User: The target is the DUF6396 domain-containing protein from Aggregatibacter actinomycetemcomitans.

Target sequence: MGIASRFLGINYEGKKEYSKALMAFYQGVKNGDSQSAGWLITVFSDKNSNNTEFSELPTDVERASQYKIIEDYLSEKDYLQPKVPDLDEIVPLPPAPLPAWDGKIAFQNWFEGEAPPEPLTKPI

Starting minibinder: SPFFMSDEEYARKMRVFRLYDIGLKPLVDQYERVHFMIKGTSDDDDLEKLEARNSALATTIESLIEQIDNV

The two are predicted to dock like this:
């Protein structure tokens, strides 16, 4: 699911539809695609000079760092297929300001906690 | 919503997972790699070949996404 969003993001970026590309990569992260988070890191990093339309967004090292934390967790725990439905509340896209965040996605808090969030079926 | 999965629901989810993992992921990964090669290529003949490859990949990826959506 998140991989389809990454494909759309890359396709939009190639057509220079940068707002749509950004939203597609953001949706890819929500759906657990670590490589979509890699795109967002690049968008907000100082090293995005190869992509002039993304470079019109101001450099945001803190935002890039937060997406890096998410990228690393999604990659490390890929075998659990974590999702990031809480992305809007932890590392939203501008113009929303970055909230205070402890660096743990909701799935991580659930996985490391003693009680499950709901009495539902176990992850496959 | 039921907490248990029927055999048919499980089989459908496994088909979607296999299409996603075996089919879609490697194609999109390749599309991404070729996309970055395009950005780094200045030779017109090489660029034409890379763009043709990515066009073919995009067609295949779009067809596969449609198949997954219809499972």
């Amino acid at each position: 699911m998140g991989i389809a969003s990454r494909f759309l993001g890359i396709n939009y970026e190639g057509k220079k539809e940068y707002s749509k590309a950004l939203m597609a990569f953001y949706q890819g992260v929500k759906n657990g695609d670590s490589q979509s988070a890699g795109w967002l890191i690049t968008v907000f990093s100082d090293k995005n000079s190869n992509n002039t339309e993304f470079s019109e967004l101001p450099t945001d090292v803190e935002r890039a760092s937060q997406y890096k934390i998410i990228e690393d967790y999604l990659s490390e725990k890929d075998y659990l297929q974590p999702k990031v439905p809480d992305l809007d509340e932890i590392v939203p896209l501008p113009p929303a300001p970055l909230p205070a965040w402890d660096g743990k996605i909701a799935f991580q808090n659930w996985f490391e906690g003693e009680a499950p969030p709901e009495p539902l079926t176990k992850p496959i | 919503s039921p907490f248990f999965m029927s055999d048919e629901e499980y089989a459908r989810k496994m088909r979607v997972f296999r299409l996603y993992d075996i089919g879609l992921k490697p194609l999109v990964d390749q599309y991404e790699r070729v996309h970055f090669m395009i950005k780094g290529t200045s030779d017109d003949d090489d660029l034409e070949k890379l763009e043709a490859r990515n066009s073919a990949l995009a067609t295949t990826i779009e067809s596969l996404i449609e198949q997954i959506d219809n499972v």

All structures and binding changes here are computed rather than measured, reflecting how a structure prediction model rates each variant's interface.

What happens with Leu24 to Met, Lys25 to Glu and Asp29 to Gly in the binder?

Expert: Predicted affinity decreases sharply. Met24 and Glu25 still touch the target's Ile3, and Met24 also reaches its Ala4. Gly29, however, has no side chain to replace aspartate's salt bridge to target Arg6 or hydrogen bond to target Gln35, and the binder's Glu32 also loses its bond to Gln35. Glycine may loosen the first helix too, but no substitution is isolated here. The starting design remains the template, the best so far, on which variants are built.

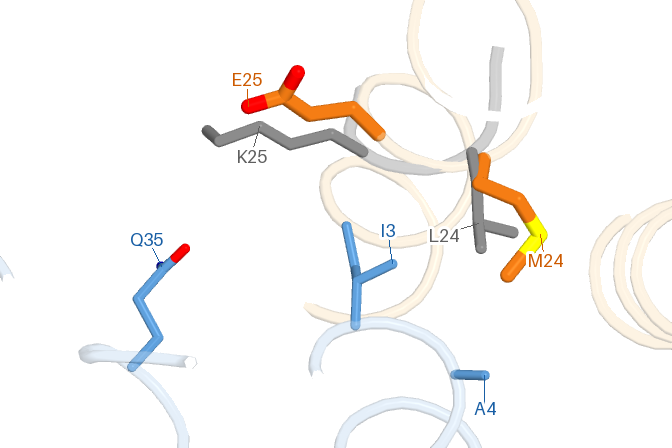
Leu24 to Met and Lys25 to Glu near target Ile3, Ala4 and Gln35, with old side chains gray, new ones orange and target residues blue. In every panel, a dashed line is a polar contact in that particular model; only those that persist from model to model count as bonds in the text.

User: What about Tyr20 to Phe, Val28 to Arg and Glu32 to Pro?

Expert: This is a much poorer predicted binder, with no reliable placement on the target. In the template, Tyr20 hydrogen-bonds to the backbone of target Ile3, Val28 rests against target Ile3 and Phe7, and Glu32 bonds with target Arg6, Gln35 and Trp39. Removing a hydroxyl, charging a hydrophobic contact and putting proline in a helix could each contribute.

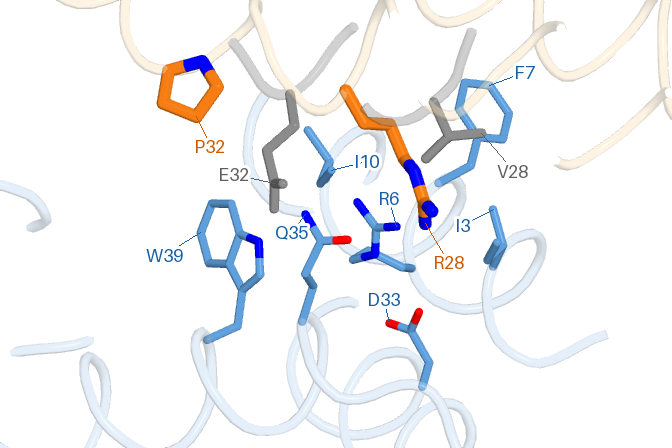
Glu32 to Pro and Val28 to Arg, overlaid on the template's pose, near target Ile3, Arg6, Phe7, Gln35 and Trp39.

User: And Tyr31 to Met alone?

Expert: It is predicted to be severely damaging. The binder's Tyr31 lies against target Phe7 and Ile10 and hydrogen-bonds to target Asn11; with methionine, the docking becomes uncertain. A flexible chain with neither ring nor hydroxyl probably cannot fill both roles.

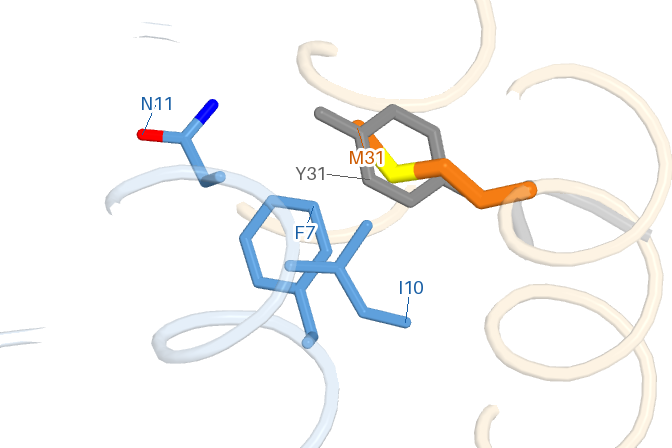
Tyr31 to Met, overlaid on the template's pose, beside target Phe7, Ile10 and Asn11.

User: How do Phe3 to Ile, Asp29 to Glu and Phe36 to Pro fare?

Expert: They are expected to hurt greatly, and no dependable complex emerges. The binder's Phe3 sits in a loop without lasting target contact, but Phe36 meets the target's Trp39. Proline removes that ring and may distort the helix, while the longer Glu29 may misplace the charge that pairs with target Arg6.

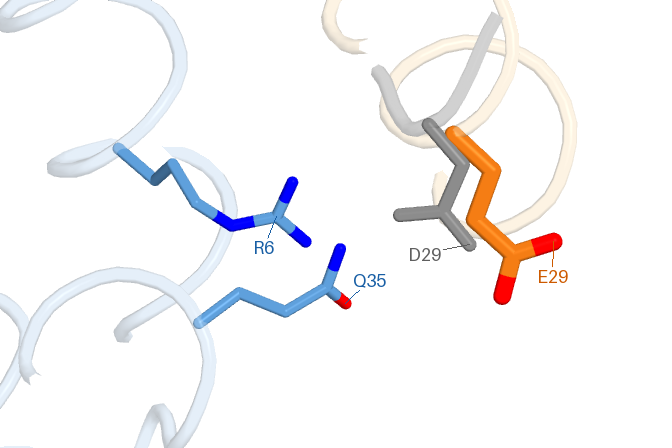
Asp29 to Glu, overlaid on the template's pose, with target Arg6 and Gln35.

User: What about Phe3 to Ser with Glu32 to Ile?

Expert: The modelled interaction gets far weaker, leaving the binder's position unresolved. Isoleucine cannot supply Glu32's salt bridge to target Arg6 or its hydrogen bonds to target Gln35 and Trp39. That seems a likelier cause than the loop substitution, though their effects are not separated.

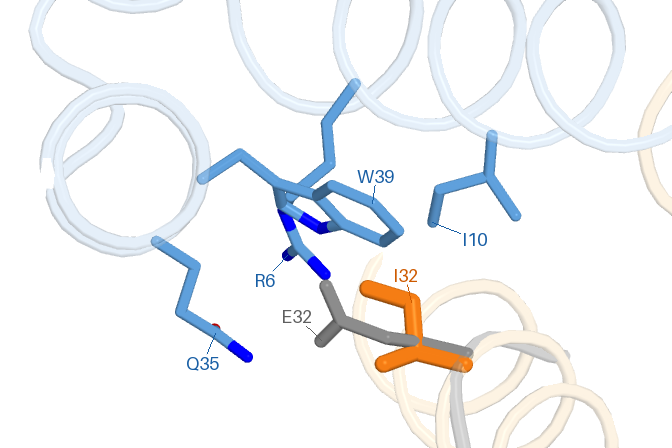
Glu32 to Ile, overlaid on the template's pose, among target Arg6, Ile10, Gln35 and Trp39.

User: What does Lys25 to Met do?

Expert: Predicted affinity decreases steeply. Both side chains touch the target's Ile3 from the first helix, so the contacts do not explain the drop. Lysine's positive charge may matter here.

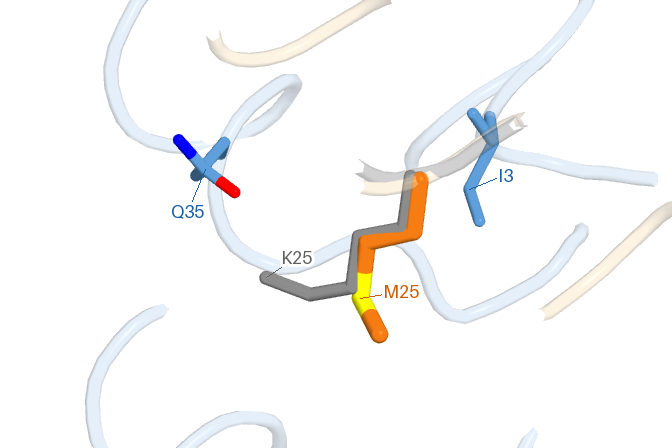
Lys25 to Met near target Ile3 and Gln35.

User: And Lys25 to Arg with His35 to Ala?

Expert: The pair is predicted to be highly damaging, and the binder cannot be placed reliably. Arginine keeps the charge in a different shape, while alanine deletes a ring that contacts target Ile10 and Trp39 and hydrogen-bonds to target Glu13. Either change could be responsible.

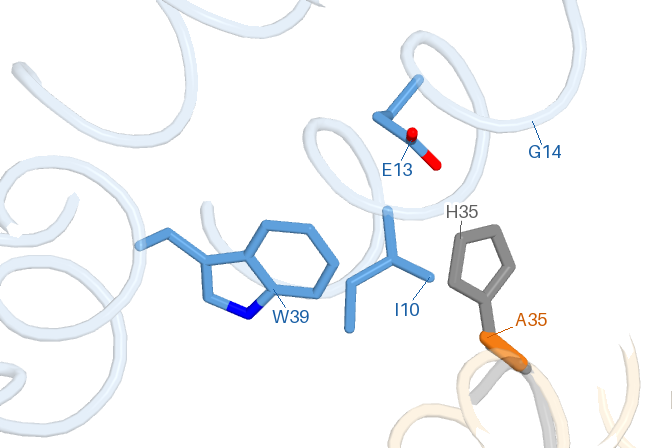
His35 to Ala beside target Ile10, Glu13, Gly14 and Trp39.

User: What comes of Asp21 to Asn, Asp29 to Asn and Asn54 to Ser?

Expert: This variant is a better predicted binder and becomes the template. Binder position 29 trades its salt bridge with target Arg6 and its bond to target Gln35 for a hydrogen bond to Arg6. Positions 21 and 54, on the first and second helices, have no persistent target contact before or after. The salt bridge therefore looks dispensable, but the contacts do not explain the gain, and no single substitution can be credited.

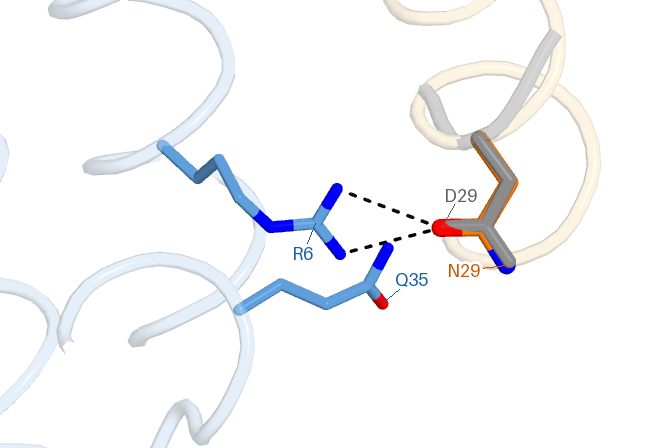
Asp29 to Asn with target Arg6 and Gln35.

User: What about Tyr20 to Glu?

Expert: Predicted affinity increases, so Glu20 is carried forward. In the current template, Tyr20 touches only the target's Met1, and glutamate keeps that contact. Further along the helix, the binder's Asn29 gains a hydrogen bond to target Gln35. The ring appears unnecessary, and the benefit may be indirect.

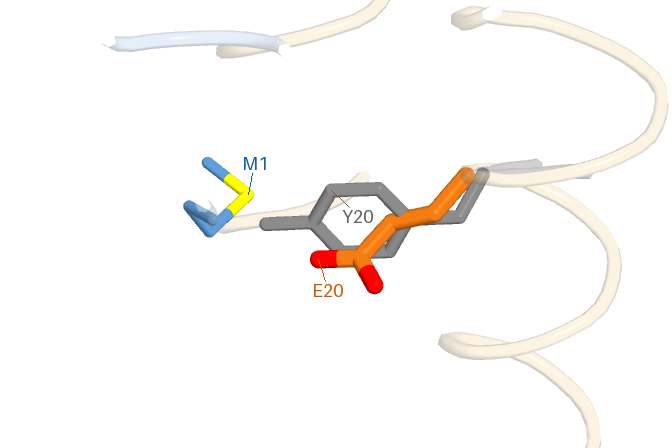
Tyr20 to Glu beside target Met1.

User: How about Glu20 to Asn, Glu32 to Tyr and Phe36 to Tyr?

Expert: Together they are expected to hurt badly, and the resulting complex is too uncertain to interpret. Tyrosine at 32 is bulky and lacks the charge that pairs with target Arg6, a plausible cause. The other substitutions alter residues touching target Met1 and Trp39, so they may contribute.

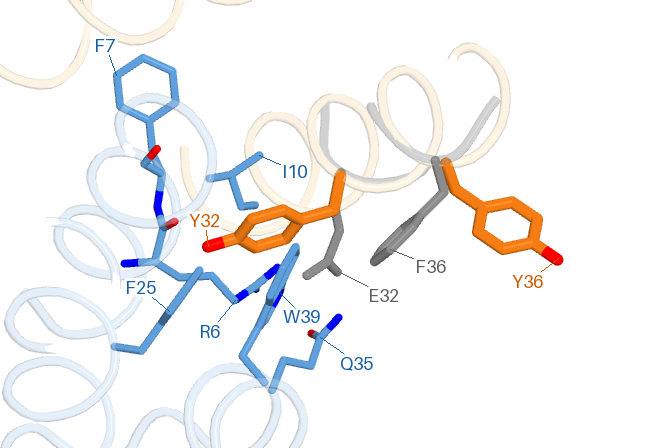
Glu32 to Tyr and Phe36 to Tyr, overlaid on the template's pose, near target Arg6, Ile10, Gln35 and Trp39.

User: And Phe17 to Ile?

Expert: It is predicted to be tolerated, with essentially no change. Phe17, on the binder's first helix, touches Gln81 in a target loop, whereas isoleucine makes no consistent contact. That interaction seems to contribute little. The template keeps Phe17.

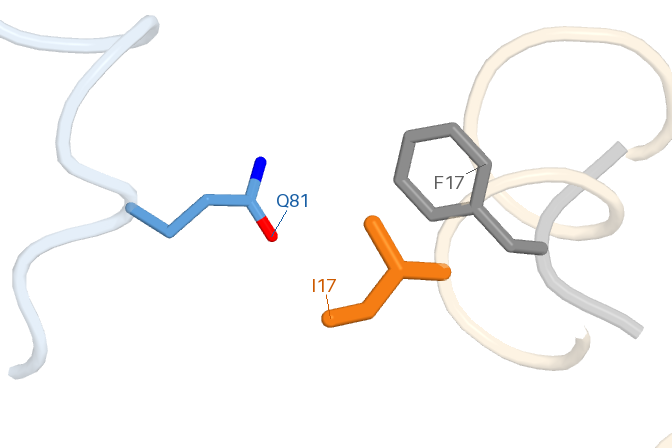
Phe17 to Ile near target Gln81.

User: What happens with Ile68 to Tyr?

Expert: The modelled interaction gets much weaker. Ile68, on the second helix, has no regular target contact in this template. Tyrosine reaches the target's Met1, but the binder's Asn29 loses its hydrogen bond to target Gln35. The larger ring may disturb how the helices sit, costing more than the added contact provides.

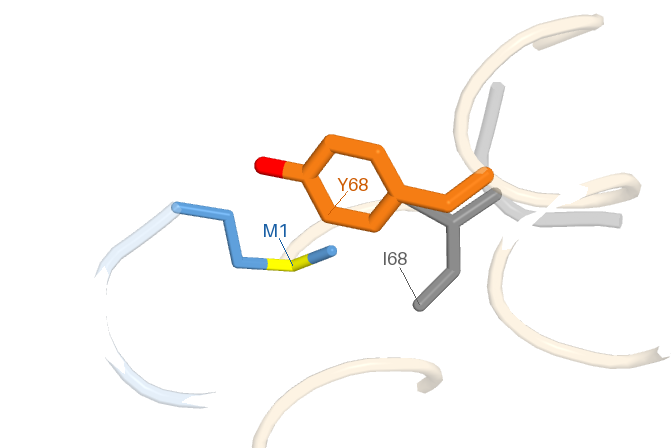
Ile68 to Tyr beside target Met1.

User: What about Thr41 to Ser and Arg53 to Glu?

Expert: They are expected to help, and both enter the template. Neither position 41, in a binder loop, nor 53, in the second helix, stays in contact with the target before or after, so the contacts offer no explanation. Altered loop shape or overall charge is possible.

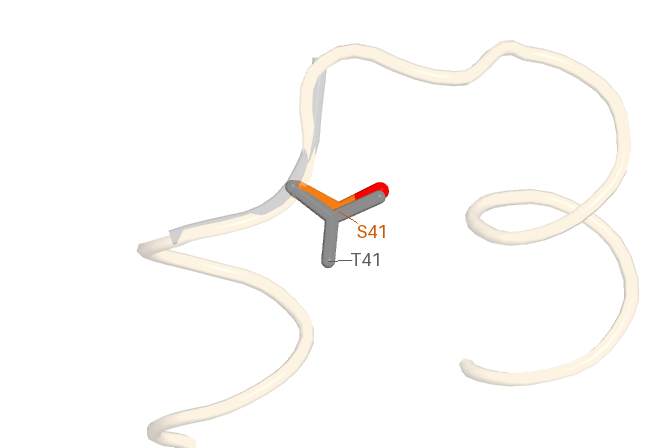
Thr41 to Ser, with no target residue close enough to draw.

User: And Tyr31 to Trp with Glu32 to Ala?

Expert: That makes a far poorer predicted binder, with no trustworthy docking. Alanine cannot maintain glutamate's polar links to target Arg6, Gln35 and Trp39. Tryptophan stays aromatic, but may fit poorly against target Phe7 and Ile10, and has no hydroxyl for target Asn11. Their separate effects are unknown.

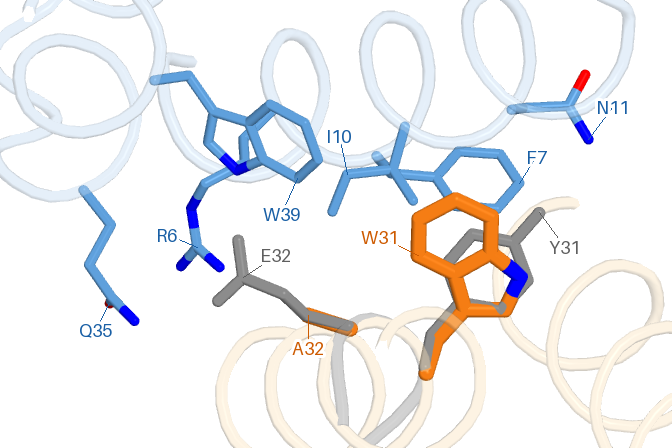
Tyr31 to Trp and Glu32 to Ala, overlaid on the template's pose, near target Arg6, Phe7, Ile10, Asn11, Gln35 and Trp39.

User: What do Glu20 to Asp, Val28 to Ala and Ile61 to Met do?

Expert: Predicted affinity decreases greatly, and the binder docks differently. In the template, Glu20 touches target Met1, Val28 meets target Ile3 and Phe7, and Ile61 also meets Phe7. Now Asp20 contacts target Trp110, Ala115 and Pro116, Ala28 contacts target Tyr79, Leu80 and Phe111, and Met61 meets that same Tyr79. These new contacts more likely reflect a spoiled fit at the original site than a useful alternative.

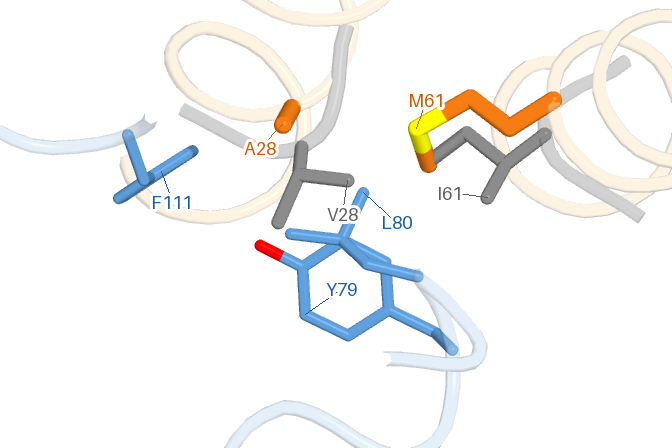
Val28 to Ala and Ile61 to Met, with the template overlaid on the new pose, near target Tyr79, Leu80 and Phe111.

User: How about Glu32 to Asp with Glu62 to Arg?

Expert: This combination is predicted to be very damaging. Asp32 keeps the salt bridge to target Arg6 but loses glutamate's contacts with target Ile10, Gln35 and Trp39, while Arg62 gives up Glu62's contact with target Phe7. The binder shifts: its His35 and Phe36 leave Trp39, and His35 no longer bonds to target Glu13. Reach may matter as well as charge at 32, although Arg62 could also drive the shift.

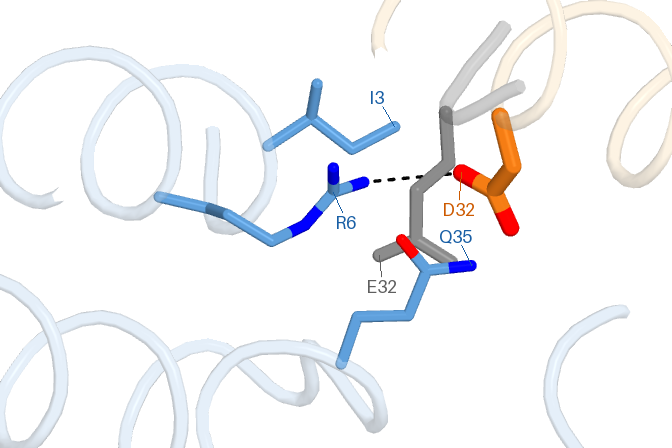
Glu32 to Asp, with the template overlaid on the new pose, near target Ile3, Arg6 and Gln35.

User: Which design is best overall?

Expert: It is the template carrying Tyr20 to Glu, Asp21 to Asn, Asp29 to Asn, Thr41 to Ser, Arg53 to Glu and Asn54 to Ser. It is a far better predicted binder than the start, with a confidently modelled interface.

Final sequence: SPFFMSDEEYARKMRVFRLENIGLKPLVNQYERVHFMIKGSSDDDDLEKLEAESSALATTIESLIEQIDNV

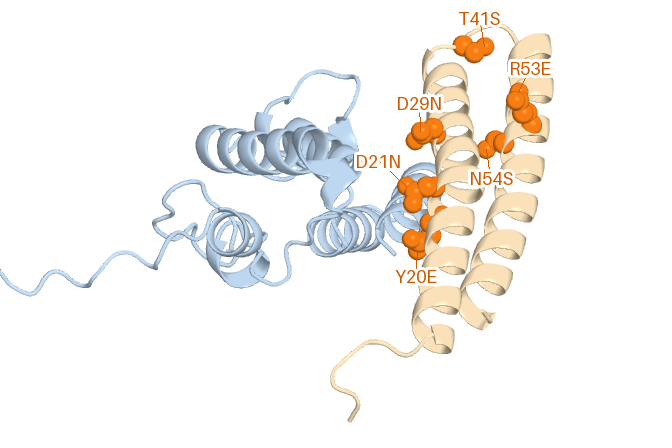
The whole final complex, with the target pale blue, the binder pale orange and side chains that differ from the start as orange spheres.

User: What does this target want from a binder?

Expert: The predictions favor hydrophobic cover for the target's Ile3, Ala4, Phe7 and Ile10. Binder Leu24, Val28 and Tyr31 provide it from the first helix, while Ala58, Ile61, Glu62 and Ile65 gather around Phe7 from the second. Single substitutions give the clearest support to Tyr31, which combines a ring with a hydrogen bond to target Asn11, and to Lys25, which forms a salt bridge with target Asp78 in the final model.

Beside that patch, they favor a polar network: binder Glu32 reaching target Arg6, Gln35 and Trp39, and neutral Asn29 bonding to the same Arg6 and Gln35. The binder's His35 and Phe36 set rings against Trp39, and its His35 and Lys39 engage target Glu13. Glutamate is preferred to tyrosine at binder position 20.

In the binder, the predictions argue against methionine at 25 or 31 and tyrosine at 68. With less certainty, because those substitutions come in combinations, they also discourage replacing Glu32, shrinking His35, shrinking or charging Val28, and putting proline or glycine into the first helix.